# Redesigning a minibinder against a bacterial mRNA interferase

Target, a bacterial mRNA interferase: MRRRWALLEADLGHPHGHEQGFLRPVLVISNEAFNQASGLLTVVPATSVKPDRRPHPFEVFLPAGAAGNPLDSILLPHQIRTIAAHRIRRLCGRLTDRQLRHEVADKVLRHLEFLDLLGLDEEP

Starting binder: MKKKLIKEFVEAVEKEFENDEITIEEIAQPLKQFLKNAKKQGMTLEELIEMLEELPELKGISADMRVFIELLIEAIKARLKKKQ

Folding the sequences together gives this model.
Amino acid sequence: MRRRWALLEADLGHPHGHEQGFLRPVLVISNEAFNQASGLLTVVPATSVKPDRRPHPFEVFLPAGAAGNPLDSILLPHQIRTIAAHRIRRLCGRLTDRQLRHEVADKVLRHLEFLDLLGLDEEP
Amino acid sequence: MKKKLIKEFVEAVEKEFENDEITIEEIAQPLKQFLKNAKKQGMTLEELIEMLEELPELKGISADMRVFIELLIEAIKARLKKKQ
């Protein structure tokens, strides 16, 4: 099963003594060959939000249902991280919207300042 | 030219992974230097994609670096498509 672009619930809680830690939705952006070979996933965390929360320019708005998320959410590309696959608890759904996929990728690259080095600062 | 760029990238990656604690920003630096050097040599975006596609096959490339390379290739391809 391919996990790239899947929204998953991951246990990001204490390494210490708890069966359940803090569960967060995370969007998988690493390729599936790597995911299977390494036992790792590179992910962008998400948080659910109330209607008056506006995304910052470095965030990506994820409407309810867009990746199986039950509530409007915000993806946090600047908090990209790699986690062990054994921390995954369940599948929420998949992000299929190609424009949102590009937006997530773009904001990861902007956070790390890759696009300005190539003169590619304009929006896709 | 291309061989020199790849050699310098590999050397920078190897030097960074001698550190016990490395941030995502530090992981990104060898790739940023590679891009800067490729730009100085006047590489086209198409040539850059070809070289970037070779980098993940190199030994010692971290998970985060592989993701950055893949995202970058996708971003460049998307912009080349818009020029149609």

All structures and outcomes here were computed, and none was measured in an assay.

## Ala63→Ser and Arg79→Ile

In the starting binder, the first baseline, Ala63 touched the target's Phe34, while Arg79 formed a salt bridge with its Asp106 and hydrogen-bonded to its Leu120 backbone. Together, these replacements decreased predicted affinity. The mutant could not be placed reliably, though isoleucine's lack of reach and polarity may have mattered.

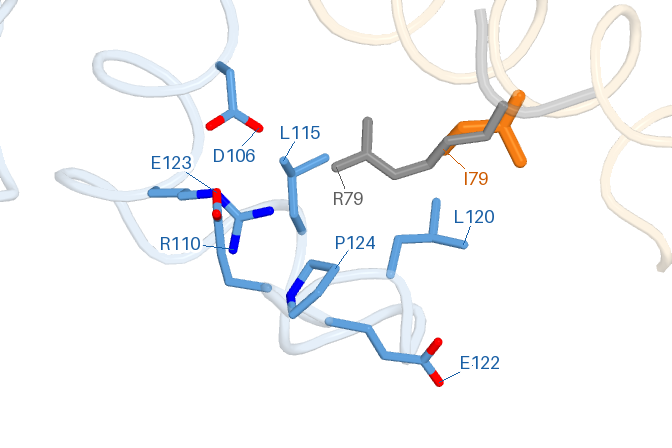
Arg79→Ile near the target's Asp106, Arg110 and Leu120, with the old side chain gray, the new one orange and target residues blue. Here and below, any dashes link polar atoms that lie close in one sampled model; a bond that most other predictions lack is treated as absent in the text.

## Glu25→Gln and Leu71→Phe

Binder Glu25 grazed the target's His111 and Leu112, and Leu71 lay against its Ala105, Val108 and Leu109. This mutant was predicted to be a better binder and became the baseline. Gln25 remained peripheral, while Phe71 kept leucine's partners and added the target's Trp5 and Ile29. The ring plausibly filled this hydrophobic pocket more completely, although neither replacement was tried alone.

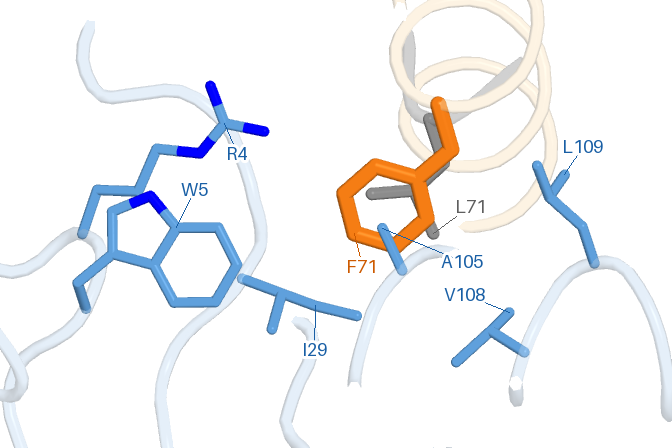
Leu71→Phe among the target's Trp5, Ile29, Ala105, Val108 and Leu109.

## Val67→Met and Ala78→Tyr

Binder Val67 rested on the target's Ile29 and Ser30, and Ala78 on its Pro124. Compared with the baseline, the mutant showed a loss of predicted affinity. Met67 traded Ser30 for the target's Thr42, and Tyr78 met its His102 instead of Pro124. The larger side chains seemed to rearrange contacts without improving the fit.

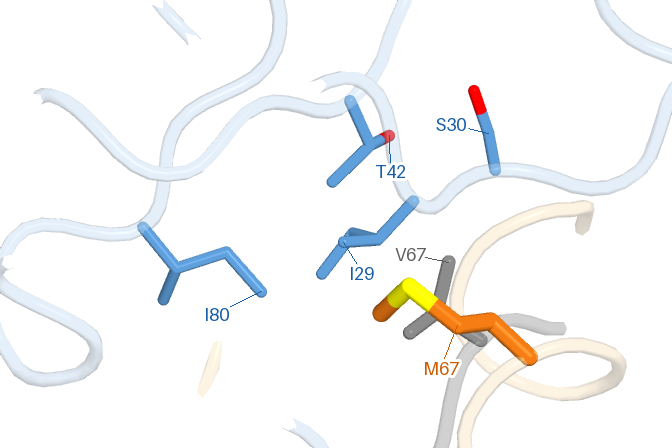
Val67→Met beside the target's Ile29, Ser30 and Thr42.

## Ile24→Phe and Arg79→Glu

Binder Ile24 touched the target's Ile80 and Leu112, while Arg79 hydrogen-bonded to the backbone of its Leu120 and Glu122. Swapped into the baseline, the pair impaired predicted binding. Phe24 reached the target's Thr42 and Arg81 but left Leu112. Glu79 lost both hydrogen bonds, and its negative charge may have suited the target's acidic tail poorly.

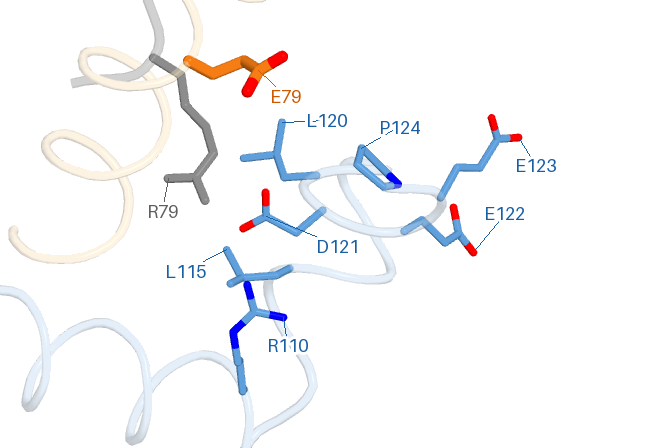
Arg79→Glu near the target's Arg110, Leu120, Asp121, Glu122 and Glu123.

## Leu48→Ala and Phe71→Val

Binder Leu48 touched the target's Leu118, and Phe71 filled the pocket between its Trp5 and Leu109. These replacements sharply decreased predicted affinity, and no dependable binding arrangement emerged. Both removed hydrophobic bulk, and valine was probably too short to span the pocket.

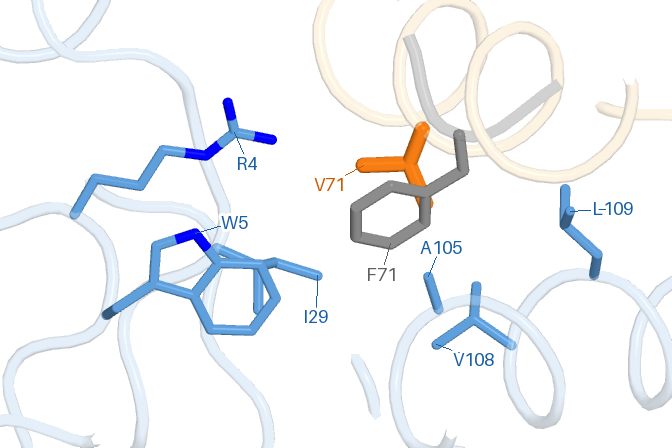
Phe71→Val, laid onto the baseline's pose, near the target's Trp5, Ile29, Val108 and Leu109.

## Val67→Ile and Ile76→Leu

Binder Val67 sat against the target's Ile29 and Ser30, and Ile76 against its Leu118. The prediction was for a much worse binder, whose position on the target was uncertain. No contacts could explain this, but even chemically conservative replacements can change side-chain shape enough to upset close packing.

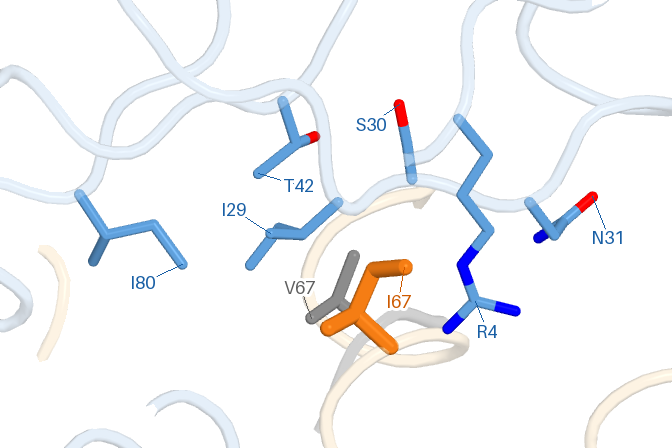
Val67→Ile beside the target's Ile29, Ser30, Asn31 and Thr42.

## Arg66→Tyr and Ala75→Ile

Binder Arg66 only brushed the target's Phe34, as Ala75 did its Leu109 and Leu115. Relative to the baseline, the mutant gained predicted affinity, and both replacements were carried forward. Tyr66 settled against the target's Asn31, and Ile75 against its His102, Asp106 and Leu109. Binder Phe68 also gained the target's Ile80. Filling space at two underused positions was the likely benefit.

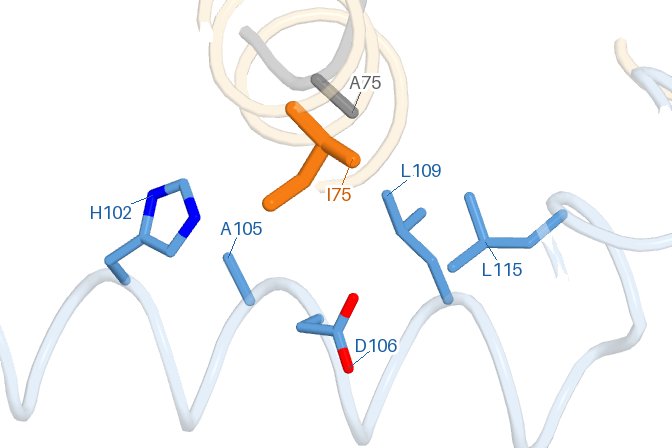
Ala75→Ile facing the target's His102, Asp106, Leu109 and Leu115.

## Leu48→Val and Ile75→Lys

Binder Leu48 met the target's Leu118, and Ile75 covered its His102, Asp106 and Leu109. Introducing these replacements severely impaired predicted binding. Val48 made no consistent target contact. Lys75 formed a salt bridge with the target's Asp106 and touched its Leu115, but gave up isoleucine's packing and approached its positively charged Arg110. The new ion pair apparently could not offset the combined costs.

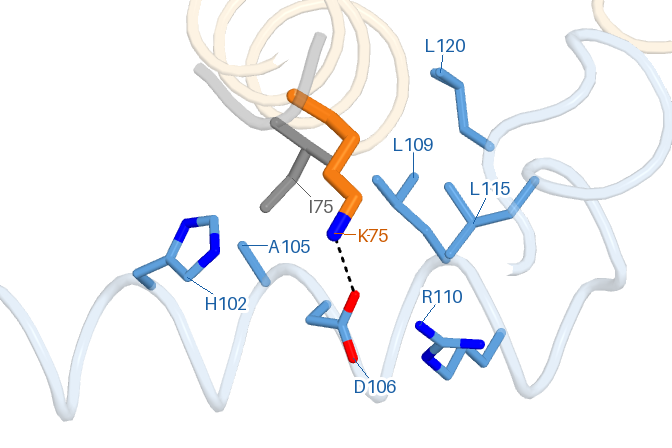
Ile75→Lys near the target's Asp106, Leu109, Arg110 and Leu115.

## Leu35→Ile and Glu70→Leu

Binder Leu35 lay against the target's Phe114 and Leu118, while Glu70 formed a salt bridge with its Arg4. The pair greatly decreased predicted affinity and left the binding mode unresolved. Leucine at 70 could not pair with arginine, and isoleucine's branch near the backbone may have fitted position 35 poorly.

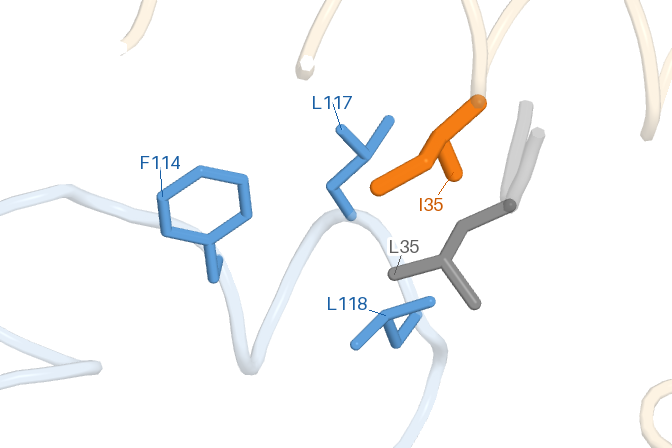
Leu35→Ile beside the target's Phe114, Leu117 and Leu118.

## Ile24→His and Val67→Trp

Binder Ile24 contacted the target's Ile80 and Leu112, and Val67 its Ile29 and Ser30. This mutant was expected to bind far less well. His24 hydrogen-bonded to the target's Thr82 but left Leu112. Trp67 spread onto the target's Thr42, Ile80 and Val108, while binder Phe68 lost Ile80 and Val108. The bulky tryptophan may simply have displaced a well-placed neighbor.

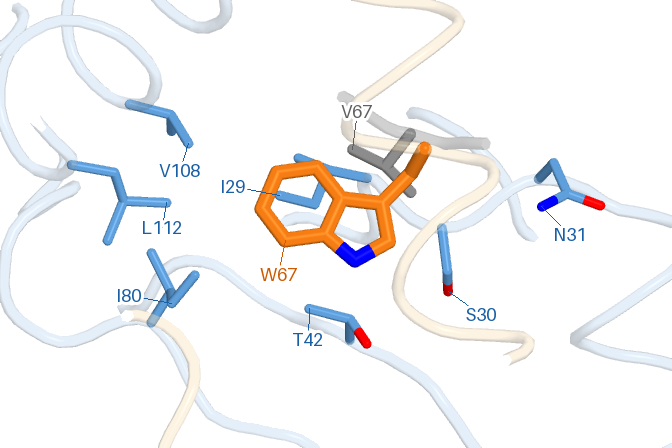
Val67→Trp among the target's Ile29, Ser30, Thr42, Ile80 and Val108.

## Tyr66→Thr and Phe68→Tyr

Binder Tyr66 leaned on the target's Asn31, and Phe68 nestled among its Ile80, Val108, Leu112 and Phe114. Against the baseline, the mutant showed a large loss of predicted affinity. Thr66 scarcely reached Asn31, and Tyr68 lost Ile80. Shortening one side chain and placing a hydroxyl in a nonpolar pocket could each have contributed.

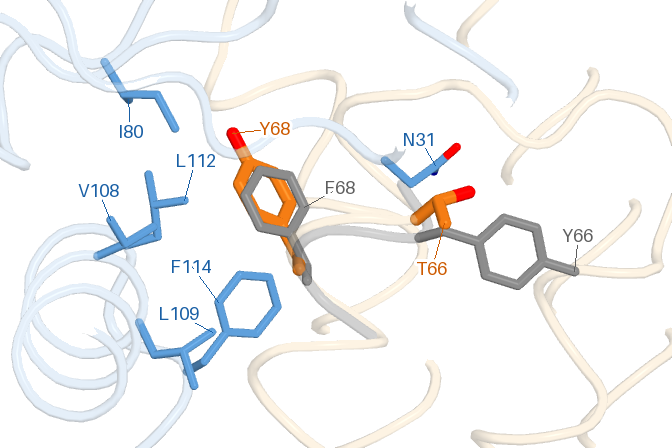
Tyr66→Thr and Phe68→Tyr with the target's Asn31, Ile80, Val108, Leu112 and Phe114.

## Phe68→Leu and Phe71→Gly

The binder's two rings covered adjoining hydrophobic sites, Phe68 toward the target's Leu112 and Phe114, and Phe71 toward its Trp5 and Ile29. Swapping in this pair strongly impaired predicted binding, and the mutant had no convincing placement. Losing both rings probably hollowed out the interface, and glycine may also have destabilized the binder's helix.

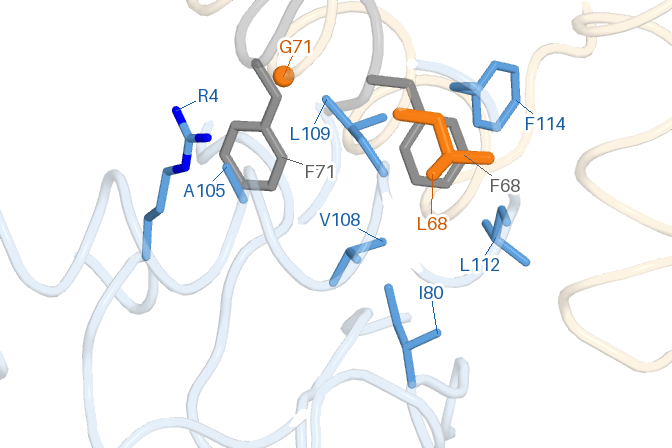
Phe68→Leu and Phe71→Gly near the target's Ile80, Val108, Leu109, Leu112 and Phe114.

## Leu31→Phe and Lys36→Arg

Binder Leu31 touched the target's Phe114, and Lys36 its Leu117. These replacements decreased predicted affinity. Both new residues kept the old partners, while binder Ile76 lost the target's Leu118. The larger ring might have shifted nearby packing, but the contacts offered no clear explanation.

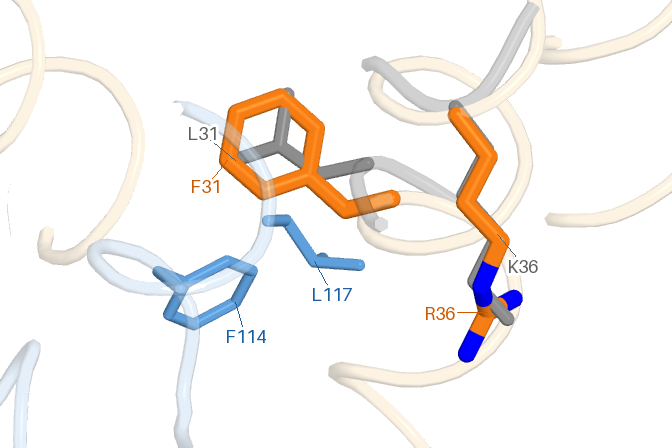
Leu31→Phe and Lys36→Arg beside the target's Phe114 and Leu117.

## Leu35→Trp and Ile75→Gln

Binder Leu35 bridged the target's Phe114 and Leu118, and Ile75 rested on its His102, Asp106 and Leu109. The mutant was predicted to be a far poorer binder, with no trustworthy orientation. Tryptophan may have crowded position 35, while glutamine put a polar amide where a hydrophobic side chain had fitted.

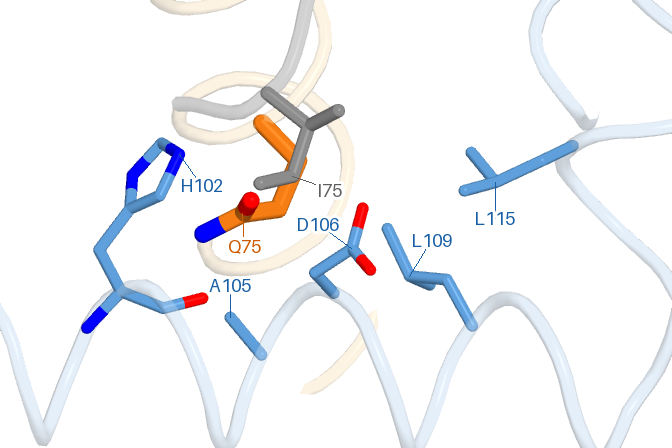
Ile75→Gln, laid onto the baseline's pose, near the target's His102, Asp106 and Leu109.

## Leu48→Ile and Ala63→Lys

Binder Leu48 contacted the target's Leu118, and Ala63 its Phe34. The mutant showed a gain in predicted affinity over the baseline and replaced it. Ile48 only skimmed Leu118, which binder Lys39 now touched. Lys63 kept Phe34, added the target's Ala33 and made a backbone hydrogen bond with its Asn31. Better coverage of this edge probably helped, and lysine formed no salt bridge, suggesting that length mattered more than charge.

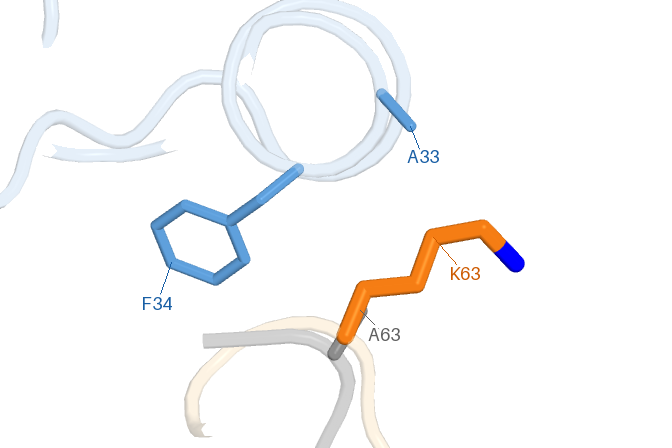
Ala63→Lys beside the target's Ala33 and Phe34.

## Ile24→Arg and Phe71→Leu

Binder Ile24 now touched the target's Ile80, Arg81 and Leu112, while Phe71 still reached its Trp5 and Ile29. Placed in the baseline, these replacements greatly weakened predicted binding. Arg24 made only glancing contacts, perhaps discouraged by the like charge of the target's Arg81. Leu71 lost Trp5 and Ile29, consistent with the pocket preferring a ring.

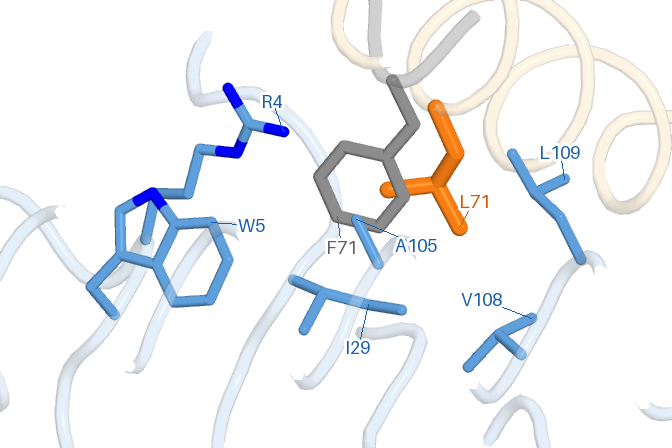
Phe71→Leu among the target's Trp5, Ile29, Ala105, Val108 and Leu109.

## Ile24→Gly and Leu35→Phe

Binder Ile24 lay against the target's Ile80, Arg81 and Leu112, and Leu35 against its Phe114 and Leu118. The pair caused a steep fall in predicted affinity, and the complex could not be modelled with certainty. Glycine removed a hydrophobic side chain, while phenylalanine may have been the wrong shape for leucine's site.

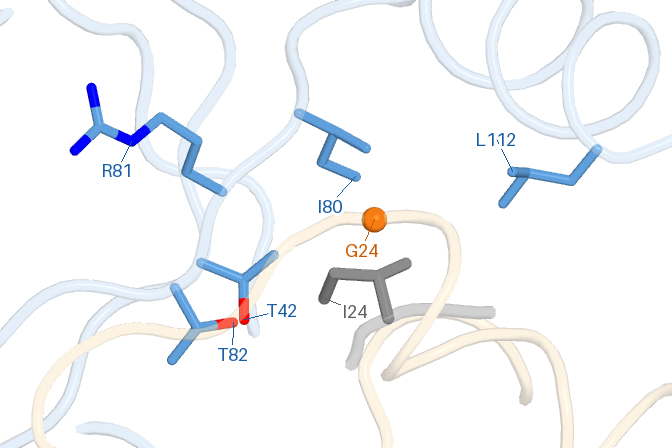
Ile24→Gly near the target's Ile80, Arg81, Thr82 and Leu112.

## Lys36→Arg and Arg79→Tyr

Binder Lys36 touched the target's Leu117, while Arg79 paired with its Asp106, hydrogen-bonded to its Leu120 backbone and sat near its Arg110. The change was predicted to be roughly neutral, and the baseline was retained. Arg36 kept Leu117, and Tyr79 lay against Leu120 without arginine's polar bonds. Those bonds therefore seemed dispensable, perhaps because removing repulsion from Arg110 compensated.

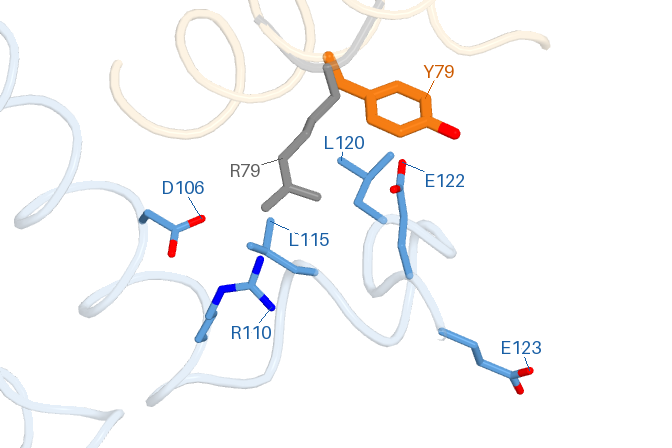
Arg79→Tyr near the target's Asp106, Arg110 and Leu120.

## The final design and what the target wants

The best design carried Glu25→Gln, Leu48→Ile, Ala63→Lys, Arg66→Tyr, Leu71→Phe and Ala75→Ile. Its interface was modelled with confidence, and it was predicted to bind far better than the starting binder.

Final binder: MKKKLIKEFVEAVEKEFENDEITIQEIAQPLKQFLKNAKKQGMTLEEIIEMLEELPELKGISKDMYVFIEFLIEIIKARLKKKQ

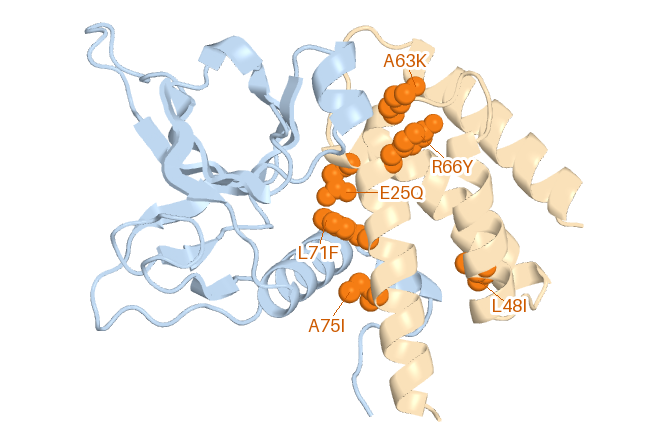
The final complex, with the target pale blue, the binder pale orange and side chains that differ from the start as orange spheres.

Because replacements came in pairs, preferences at single positions remained inferences. The predictions favored a closely fitted hydrophobic center on the binder's fourth helix. That meant phenylalanine at 68 against the target's Ile80, Val108, Leu112 and Phe114, phenylalanine at 71 reaching its Trp5 and Ile29, and isoleucine at 75 over its Leu109, with a compact valine at 67. On the second helix, they favored isoleucine at 24 by the target's Ile80 and Leu112, and leucines at 31 and 35 around its Phe114.

At the rim, the predictions favored long side chains, with binder Lys63 and Tyr66 covering the target's Asn31, Ala33 and Phe34. The best design also kept salt bridges from binder Lys32 and Glu70 to the target's Glu113 and Arg4, respectively. Binder position 79 appeared to accept arginine or tyrosine, and position 48 leucine or isoleucine.

The predictions argued against shrinking binder residues 68 and 71, adding bulk at 67, reshaping Leu35, or putting polar groups at 24, 68 or 75. A new hydrogen bond or salt bridge did not rescue mutants that gave up hydrophobic fit.